Interviewer: The target is a Cache 3/Cache 2 fusion domain-containing protein from Actinomycetota, possibly a single domain of it: MPSQERELALDAAMLDIQGRAGRFGDPSLKDGVLSFGTTAIPKPDYEIVTQVQSDFGCHASIFVAKGDGFVRATTNVFRDHHRALNTDLDPTGPVIGPIKAGSSYRGPADILGEAHDTYYEPILDSDGAVIGAFLVAFIPEA

The starting design is a 67-residue minibinder: NYWFRRQLRRRYRELRGAGDREAFEVVLEKFREYYEGEDGEFFEEAFNRLEEEFEEEEERERRRRRR

A model of the two together, with the target as the first chain:
Amino acid sequence: MPSQERELALDAAMLDIQGRAGRFGDPSLKDGVLSFGTTAIPKPDYEIVTQVQSDFGCHASIFVAKGDGFVRATTNVFRDHHRALNTDLDPTGPVIGPIKAGSSYRGPADILGEAHDTYYEPILDSDGAVIGAFLVAFIPEA
Amino acid sequence: NYWFRRQLRRRYRELRGAGDREAFEVVLEKFREYYEGEDGEFFEEAFNRLEEEFEEEEERERRRRRR
């Protein structure tokens, strides 16, 4: 089980990604594009997830609702030397059910095949629809 | 910045409901360690507003209990 210190770090990192995205405005999903105010995800400079990484040294992603699931629209996670964009939120894992229901997930989950201590929060628009999710995560403690 | 303040307020209520008000304050302090410049000003303002709302709610509750 993660330490109290790790749990607090997950809480702080989530507030950080929510604030760094939310400062641009309210979220909306139009034509498959998630935006905060007029700022579309992903930003070309990957500012949001890069800043969260600088603040906490954690994995950070923003998912966008697509069909019955979610796709990683921006991330600081790399796979084979490429930013892991357009990868699916695992449709068979423990996270997608809670997120689709508008609930958070806190617990273990694989990020691209590697176990992490994870915290996912759904992104709801003004109508209460789930249009995406934030992810912050750390490699498990030794 | 209506959406972000809702996220902060929701998180605060979850921690308070669990009896972890002190833990929420620790989270805020840790968060403040990582802020600089314009980002720091934005978040500090949001936190100050949340604290003001909380104090107003406590004062209203104290007045109600005295009646």
């Amino acid at each position: 089980m993660p330490s109290q210190e790790r749990e607090l770090a997950l809480d702080a990192a989530m507030l950080d990604i929510q604030g760094r995205a939310g400062r641009f405005g309210d979220p909306s999903l139009k034509d498959g594009v998630l935006s905060f105010g007029t700022t579309a995800i992903p930003k070309p400079d990957y500012e949001i997830v890069t800043q969260v990484q600088s603040d906490f040294g954690c994995h950070a992603s923003i998912f966008v609702a697509k069909g019955d699931g979610f796709v990683r629209a921006t991330t600081n996670v790399f796979r084979d030397h490429h930013r892991a964009l357009n990868t699916d939120l695992d449709p068979t894992g423990p996270v997608i059910g809670p997120i689709k229901a508008g609930s958070s997930y806190r617990g273990p989950a694989d990020i691209l095949g590697e176990a992490h201590d994870t915290y996912y929060e759904p992104i709801l628009d003004s109508d209460g629809a789930v249009i995406g999710a934030f992810l912050v995560a750390f490699i498990p403690e030794a | 910045n209506y959406w972000f303040r809702r996220q902060l307020r929701r998180r605060y209520r979850e921690l308070r409901g669990a009896g972890d008000r002190e833990a929420f304050e620790v989270v805020l302090e840790k968060f403040r360690e990582y802020y600089e410049g314009e980002d720091g000003e934005f978040f500090e303002e949001a936190f100050n507003r949340l604290e003001e709302e909380f104090e107003e709610e406590e004062e209203r509750e104290r007045r109600r209990r005295r009646r």

How does it sit?

Designer: Its first helix lies along target L15, Q18 and G19, with binder W3 reaching P27, F36 and F134. The second runs from target L8 to F56, and the third covers G19 and R23. Binder R10, R11 and D39 form salt bridges. All structures and binding outcomes here are computer predictions, not measurements.

Interviewer: With that as the reference, what do F4L and V27I do together?

Designer: Binder F4 rests on target Q18 and G19, and V27 on D11 and A12. Predicted affinity is about the same, so neither swap stays. L4 shifts to G19 and G22, and I27 adds L8 and L15, but binder Q7 and L8 lose their packing. Gains and losses may cancel.

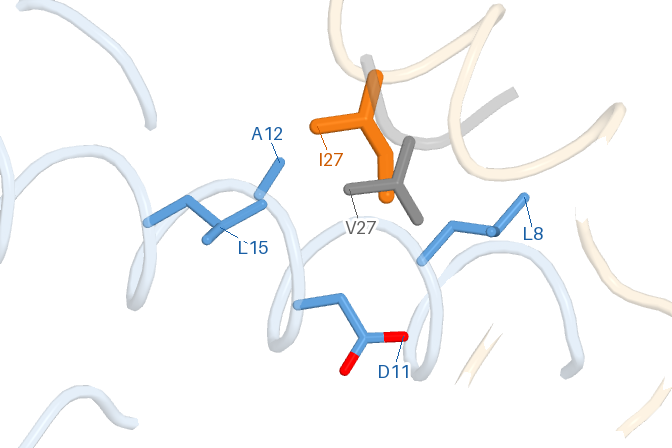
V27I beside target L8, D11, A12 and L15, with the old side chain gray, the new one orange and target residues blue. These views use one predicted model apiece and draw its polar contacts as dashes; only those that persist from model to model count as bonds in the text.

Interviewer: What about F4H, changing the ring that lies on target Q18 and G19?

Designer: The predicted effect is negative, and the variant has no reliable placement. Glycine leaves the target's helix backbone exposed, and polar histidine may cover it less well.

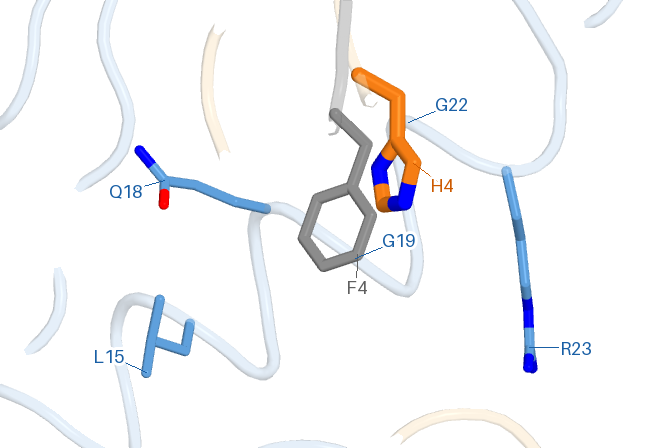
F4H near target L15, Q18, G19 and G22.

Interviewer: Binder Q7 also leans on target Q18. How does Q7R fare?

Designer: It is predicted to weaken binding. The geometry is uncertain, but a longer, charged side chain may fit poorly so near binder R10 and R11.

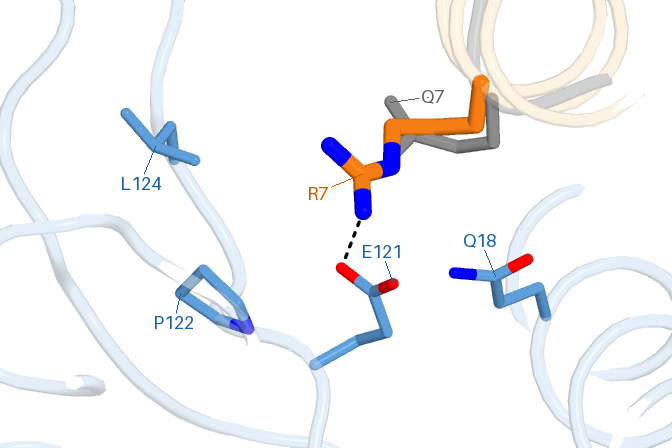
Q7R near target Q18, E121 and L124.

Interviewer: And Q7N with E38F?

Designer: Binder Q7 has that Q18 contact, while E38 only grazes target R23. Predicted affinity is lower, with no trustworthy pose. Asparagine may fall short of Q18, or losing an acid near R23 may hurt. The pair doesn't tell us which.

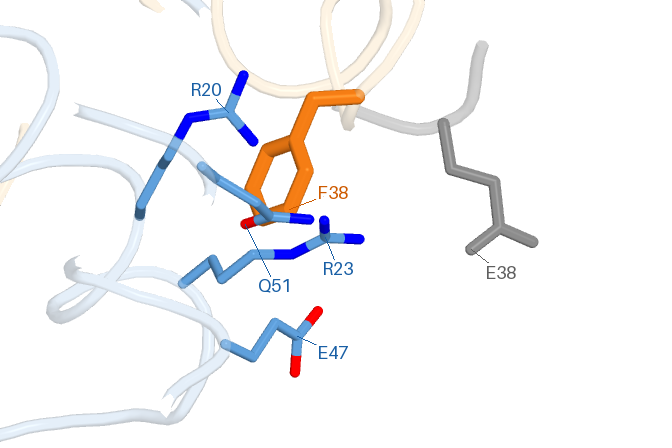
E38F, overlaid on the reference pose, near target R20, R23 and Q51.

Interviewer: What happens with K30L and F31L?

Designer: Binder K30 touches target A9, and F31 sits against L15 and D16. The pair is predicted to improve binding and becomes the reference. L30 moves onto A12, while L31 keeps the old contacts and adds F56. Binder Y34 gains a hydrogen bond to the backbone of target D55, and D39 packs against R23. Leucines probably seat the helix better on this largely nonpolar patch, though neither can be credited alone.

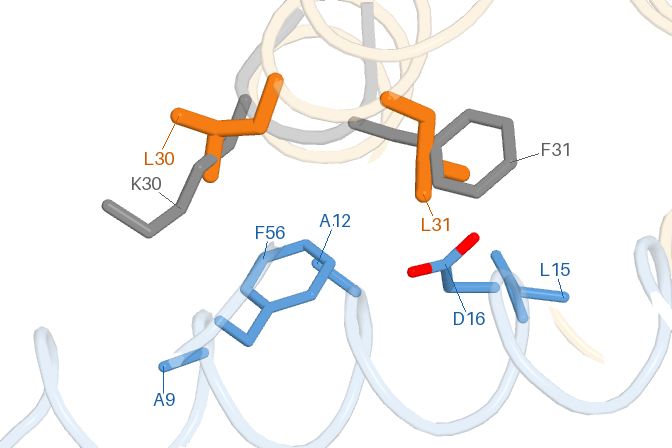
K30L and F31L beside target A9, A12, L15, D16 and F56.

Interviewer: How about Y35D, in the binder's loop?

Designer: Y35 hydrogen-bonds to target D16 and lies against D16 and R20. The swap is predicted to impair binding, and the placement becomes doubtful. Aspartate presumably gives up the ring's packing and brings a like charge toward D16.

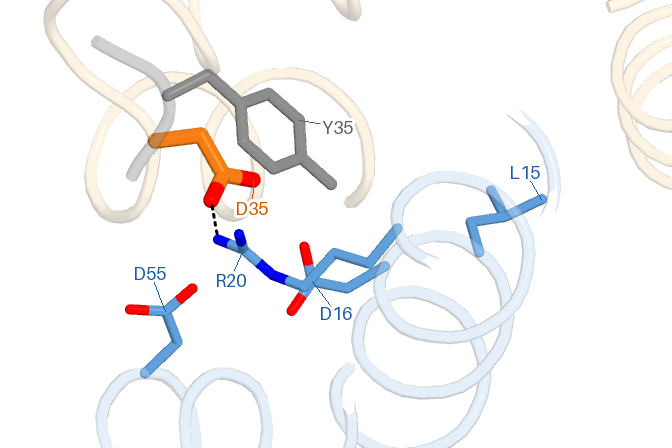
Y35D near target D16, R20 and D55.

Interviewer: And F43T, in the third helix?

Designer: Binder F43 covers target G19 and R20. Predicted affinity is far lower, without a dependable pose. Threonine is probably too small to fill the space over the glycine, and it favors helices less.

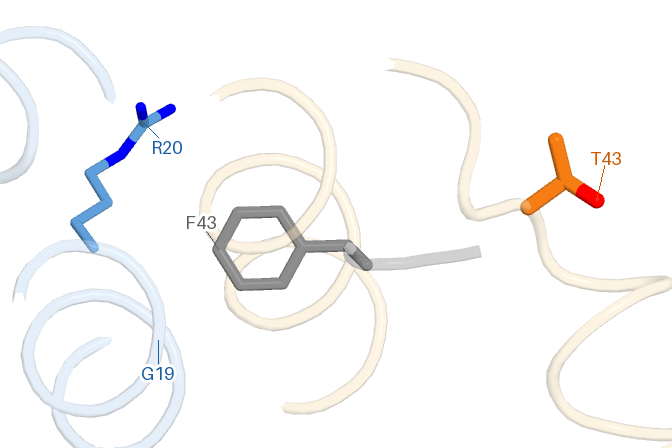
F43T, overlaid on the reference pose, near target G19 and R20.

Interviewer: What does W3I do?

Designer: Binder W3 contacts target Q18, G22, D26, P27, F36 and F134. The predicted effect is strongly negative, and no convincing arrangement emerges. Isoleucine is hydrophobic too, but this site may need the reach and flat face of a ring.

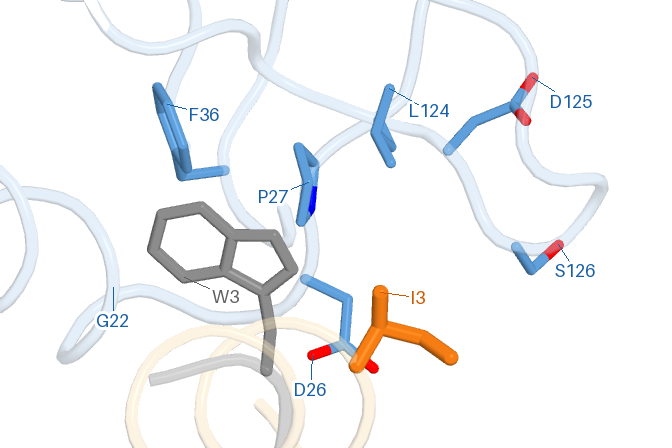
W3I near target G22, D26, P27 and F36.

Interviewer: What if Q7Y replaces the glutamine against target Q18?

Designer: That is predicted to weaken binding greatly, leaving the pose unresolved. Tyrosine may crowd the site. Since arginine and asparagine also appear in poorer variants, glutamine's length and neutral amide seem to suit it.

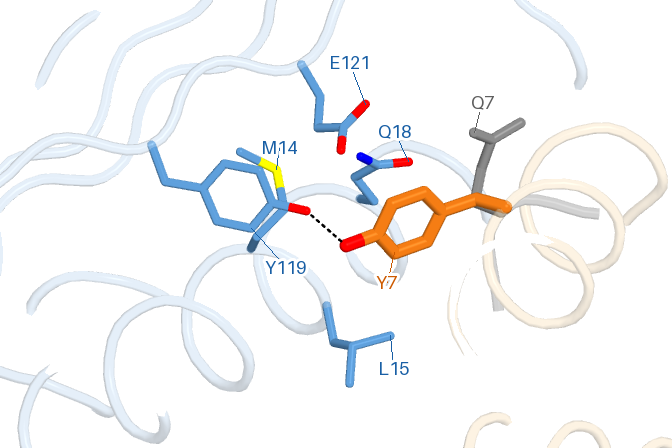
Q7Y near target L15, Q18, Y119 and E121.

Interviewer: And W3Y, at the tryptophan spanning target Q18 to F134?

Designer: Predicted affinity is higher, making this the reference. Y3 keeps D26, P27, F36 and F134, along with the backbone hydrogen bond to D26, but leaves Q18 and G22. Binder F4 gains target L15, while D39 loses its packing on R23. A smaller ring may let the helix settle while retaining the aromatic face that isoleucine lacks.

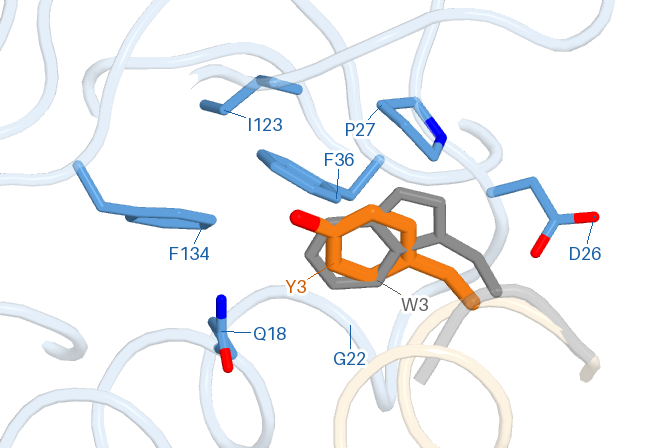
W3Y beside target D26, P27, F36 and F134.

Interviewer: How does F4H fare in this setting?

Designer: Binder F4 now touches target L15 as well as Q18 and G19. The swap is predicted to impair binding severely, with no reliable pose. As before, a polar ring seems a poor cover for this surface.

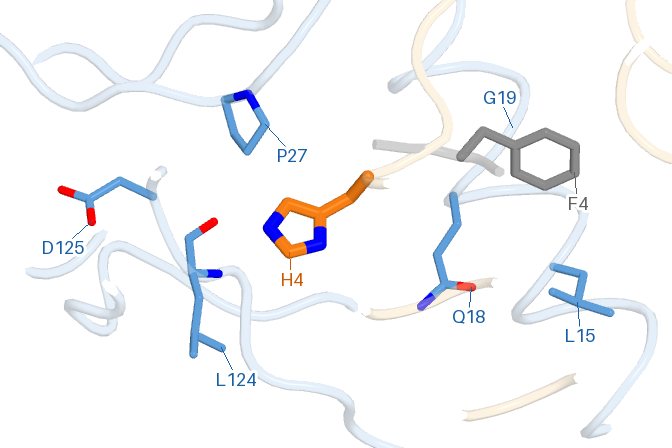
F4H, overlaid on the reference pose, near target L15, Q18 and G19.

Interviewer: What about F4M, against those same residues?

Designer: Predicted affinity is much lower, and the placement is unclear. Methionine is nonpolar but flexible, so phenylalanine's shape may matter. Leucine seems tolerated, but only appears alongside V27I in the starting design, so I can't say a ring is essential.

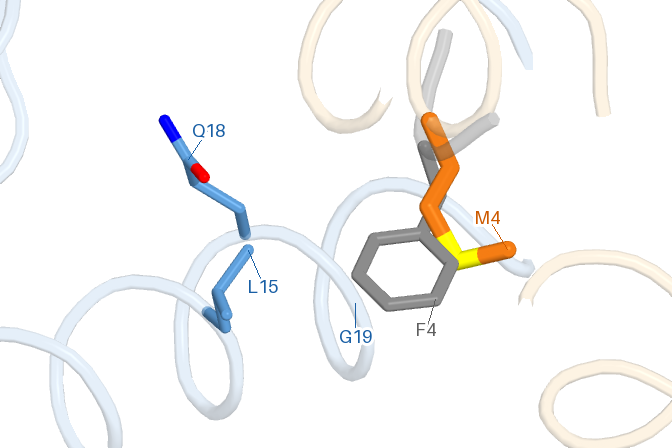
F4M near target L15, Q18 and G19.

Interviewer: What comes of Y2R with F24K?

Designer: Binder Y2 makes a backbone hydrogen bond to target D26, and F24 just brushes L15. The predicted effect is sharply negative, and the pose can't be trusted. Arginine could make the same backbone bond, so the contacts explain little. Lysine might disturb the binder's own packing, but either swap could be responsible.

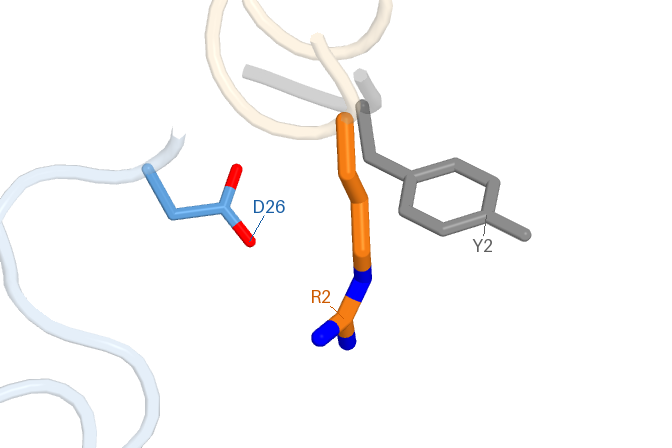
Y2R near target D26.

Interviewer: And Y34H?

Designer: Binder Y34 lies against target D55 and F56 and hydrogen-bonds to the D55 backbone. This swap is predicted to strengthen binding and joins the reference. H34 offers a smaller ring that can still donate a hydrogen bond. It makes the same contacts, so they don't explain the gain.

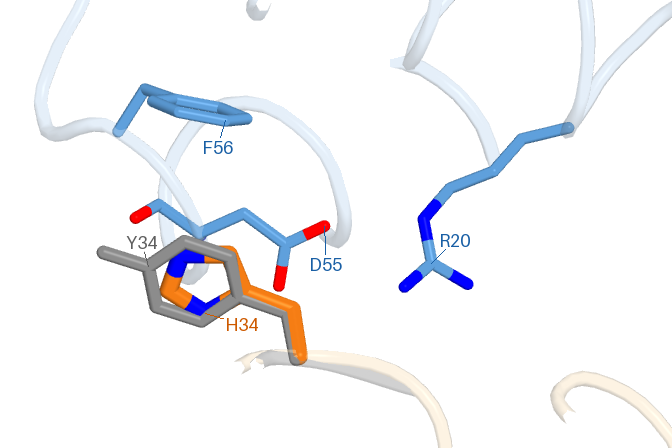
Y34H beside target R20, D55 and F56.

Interviewer: How do V27K and Y35N do together?

Designer: Binder V27 nestles against target L8, D11 and A12, while Y35 packs against D16 and R20 and hydrogen-bonds to D16. Predicted affinity is far lower. K27 retains only L8, and N35 has just a hydrogen bond to R20. Both lose packing, which probably costs more than that bond returns, though their shares are unknown.

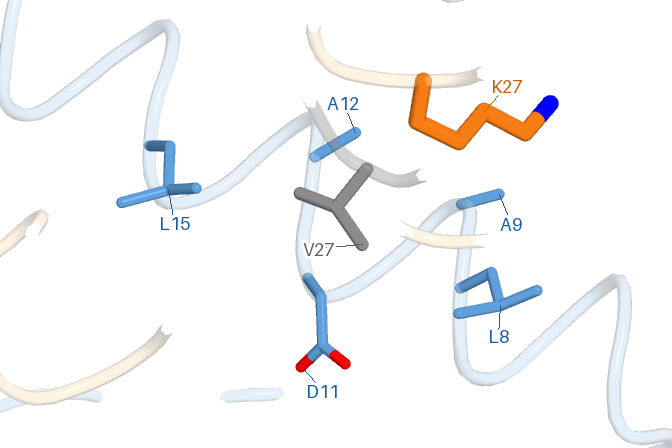
V27K near target L8, D11, A12 and L15.

Interviewer: What about R5Q, F24M and E61T together?

Designer: None of those binder residues has a steady target contact in the reference. The predicted effect is positive, and all three swaps are kept. M24 makes glancing contact with target L15, while Q5 and T61 still have no steady partner. That hardly explains the gain, which might come from the binder's own fold.

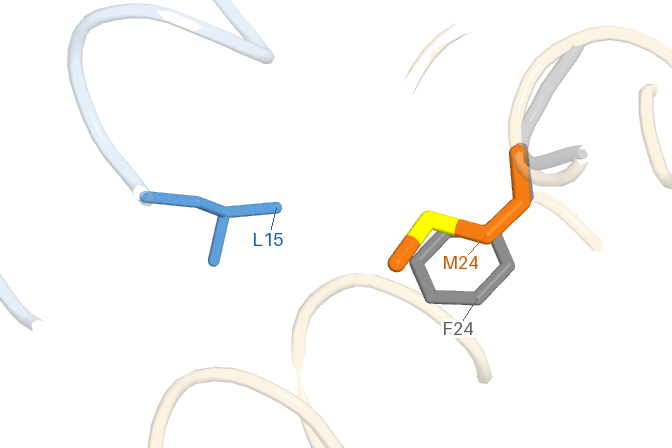
F24M near target L15.

Interviewer: Which design is best overall?

Designer: That variant, carrying W3Y, R5Q, F24M, K30L, F31L, Y34H and E61T. Its predicted affinity is far higher than the starting design's, and its interface is modelled with confidence.

Its sequence is: NYYFQRQLRRRYRELRGAGDREAMEVVLELLREHYEGEDGEFFEEAFNRLEEEFEEEEERTRRRRRR

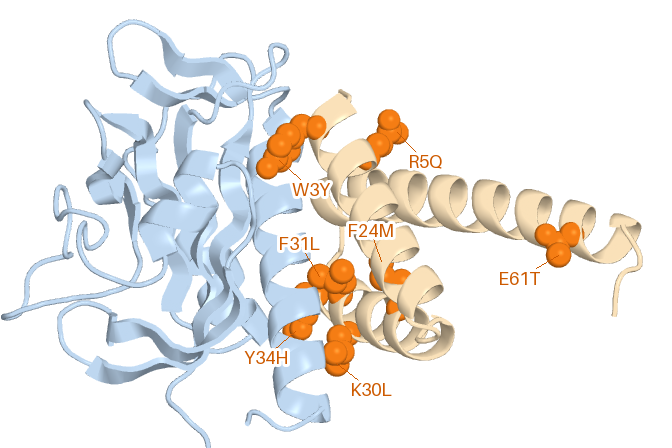
The final complex, with the target pale blue, the binder pale orange and side chains that differ from the start as orange spheres.

Interviewer: So what does this target want from a binder?

Designer: The predictions favor an aromatic residue at binder position 3, preferably tyrosine, against target P27, F36 and F134. They favor phenylalanines at 4 and 43 over target G19, and glutamine at 7 against Q18. Along the second helix, they favor nonpolar side chains: valine at 27 and paired leucines at 30 and 31, covering target L8, A12, L15 and F56. Histidine at 34 suits target D55, and tyrosine at 35 suits D16 and R20. Salt bridges from binder R10, R11 and D39 persist, though no swap tests them.

The predictions disfavor isoleucine at 3, histidine or methionine at 4, arginine or tyrosine at 7, and trading the rings at 35 and 43 for small polar side chains. Lysines at 24 and 27 are suspect too, but each appears only alongside another swap.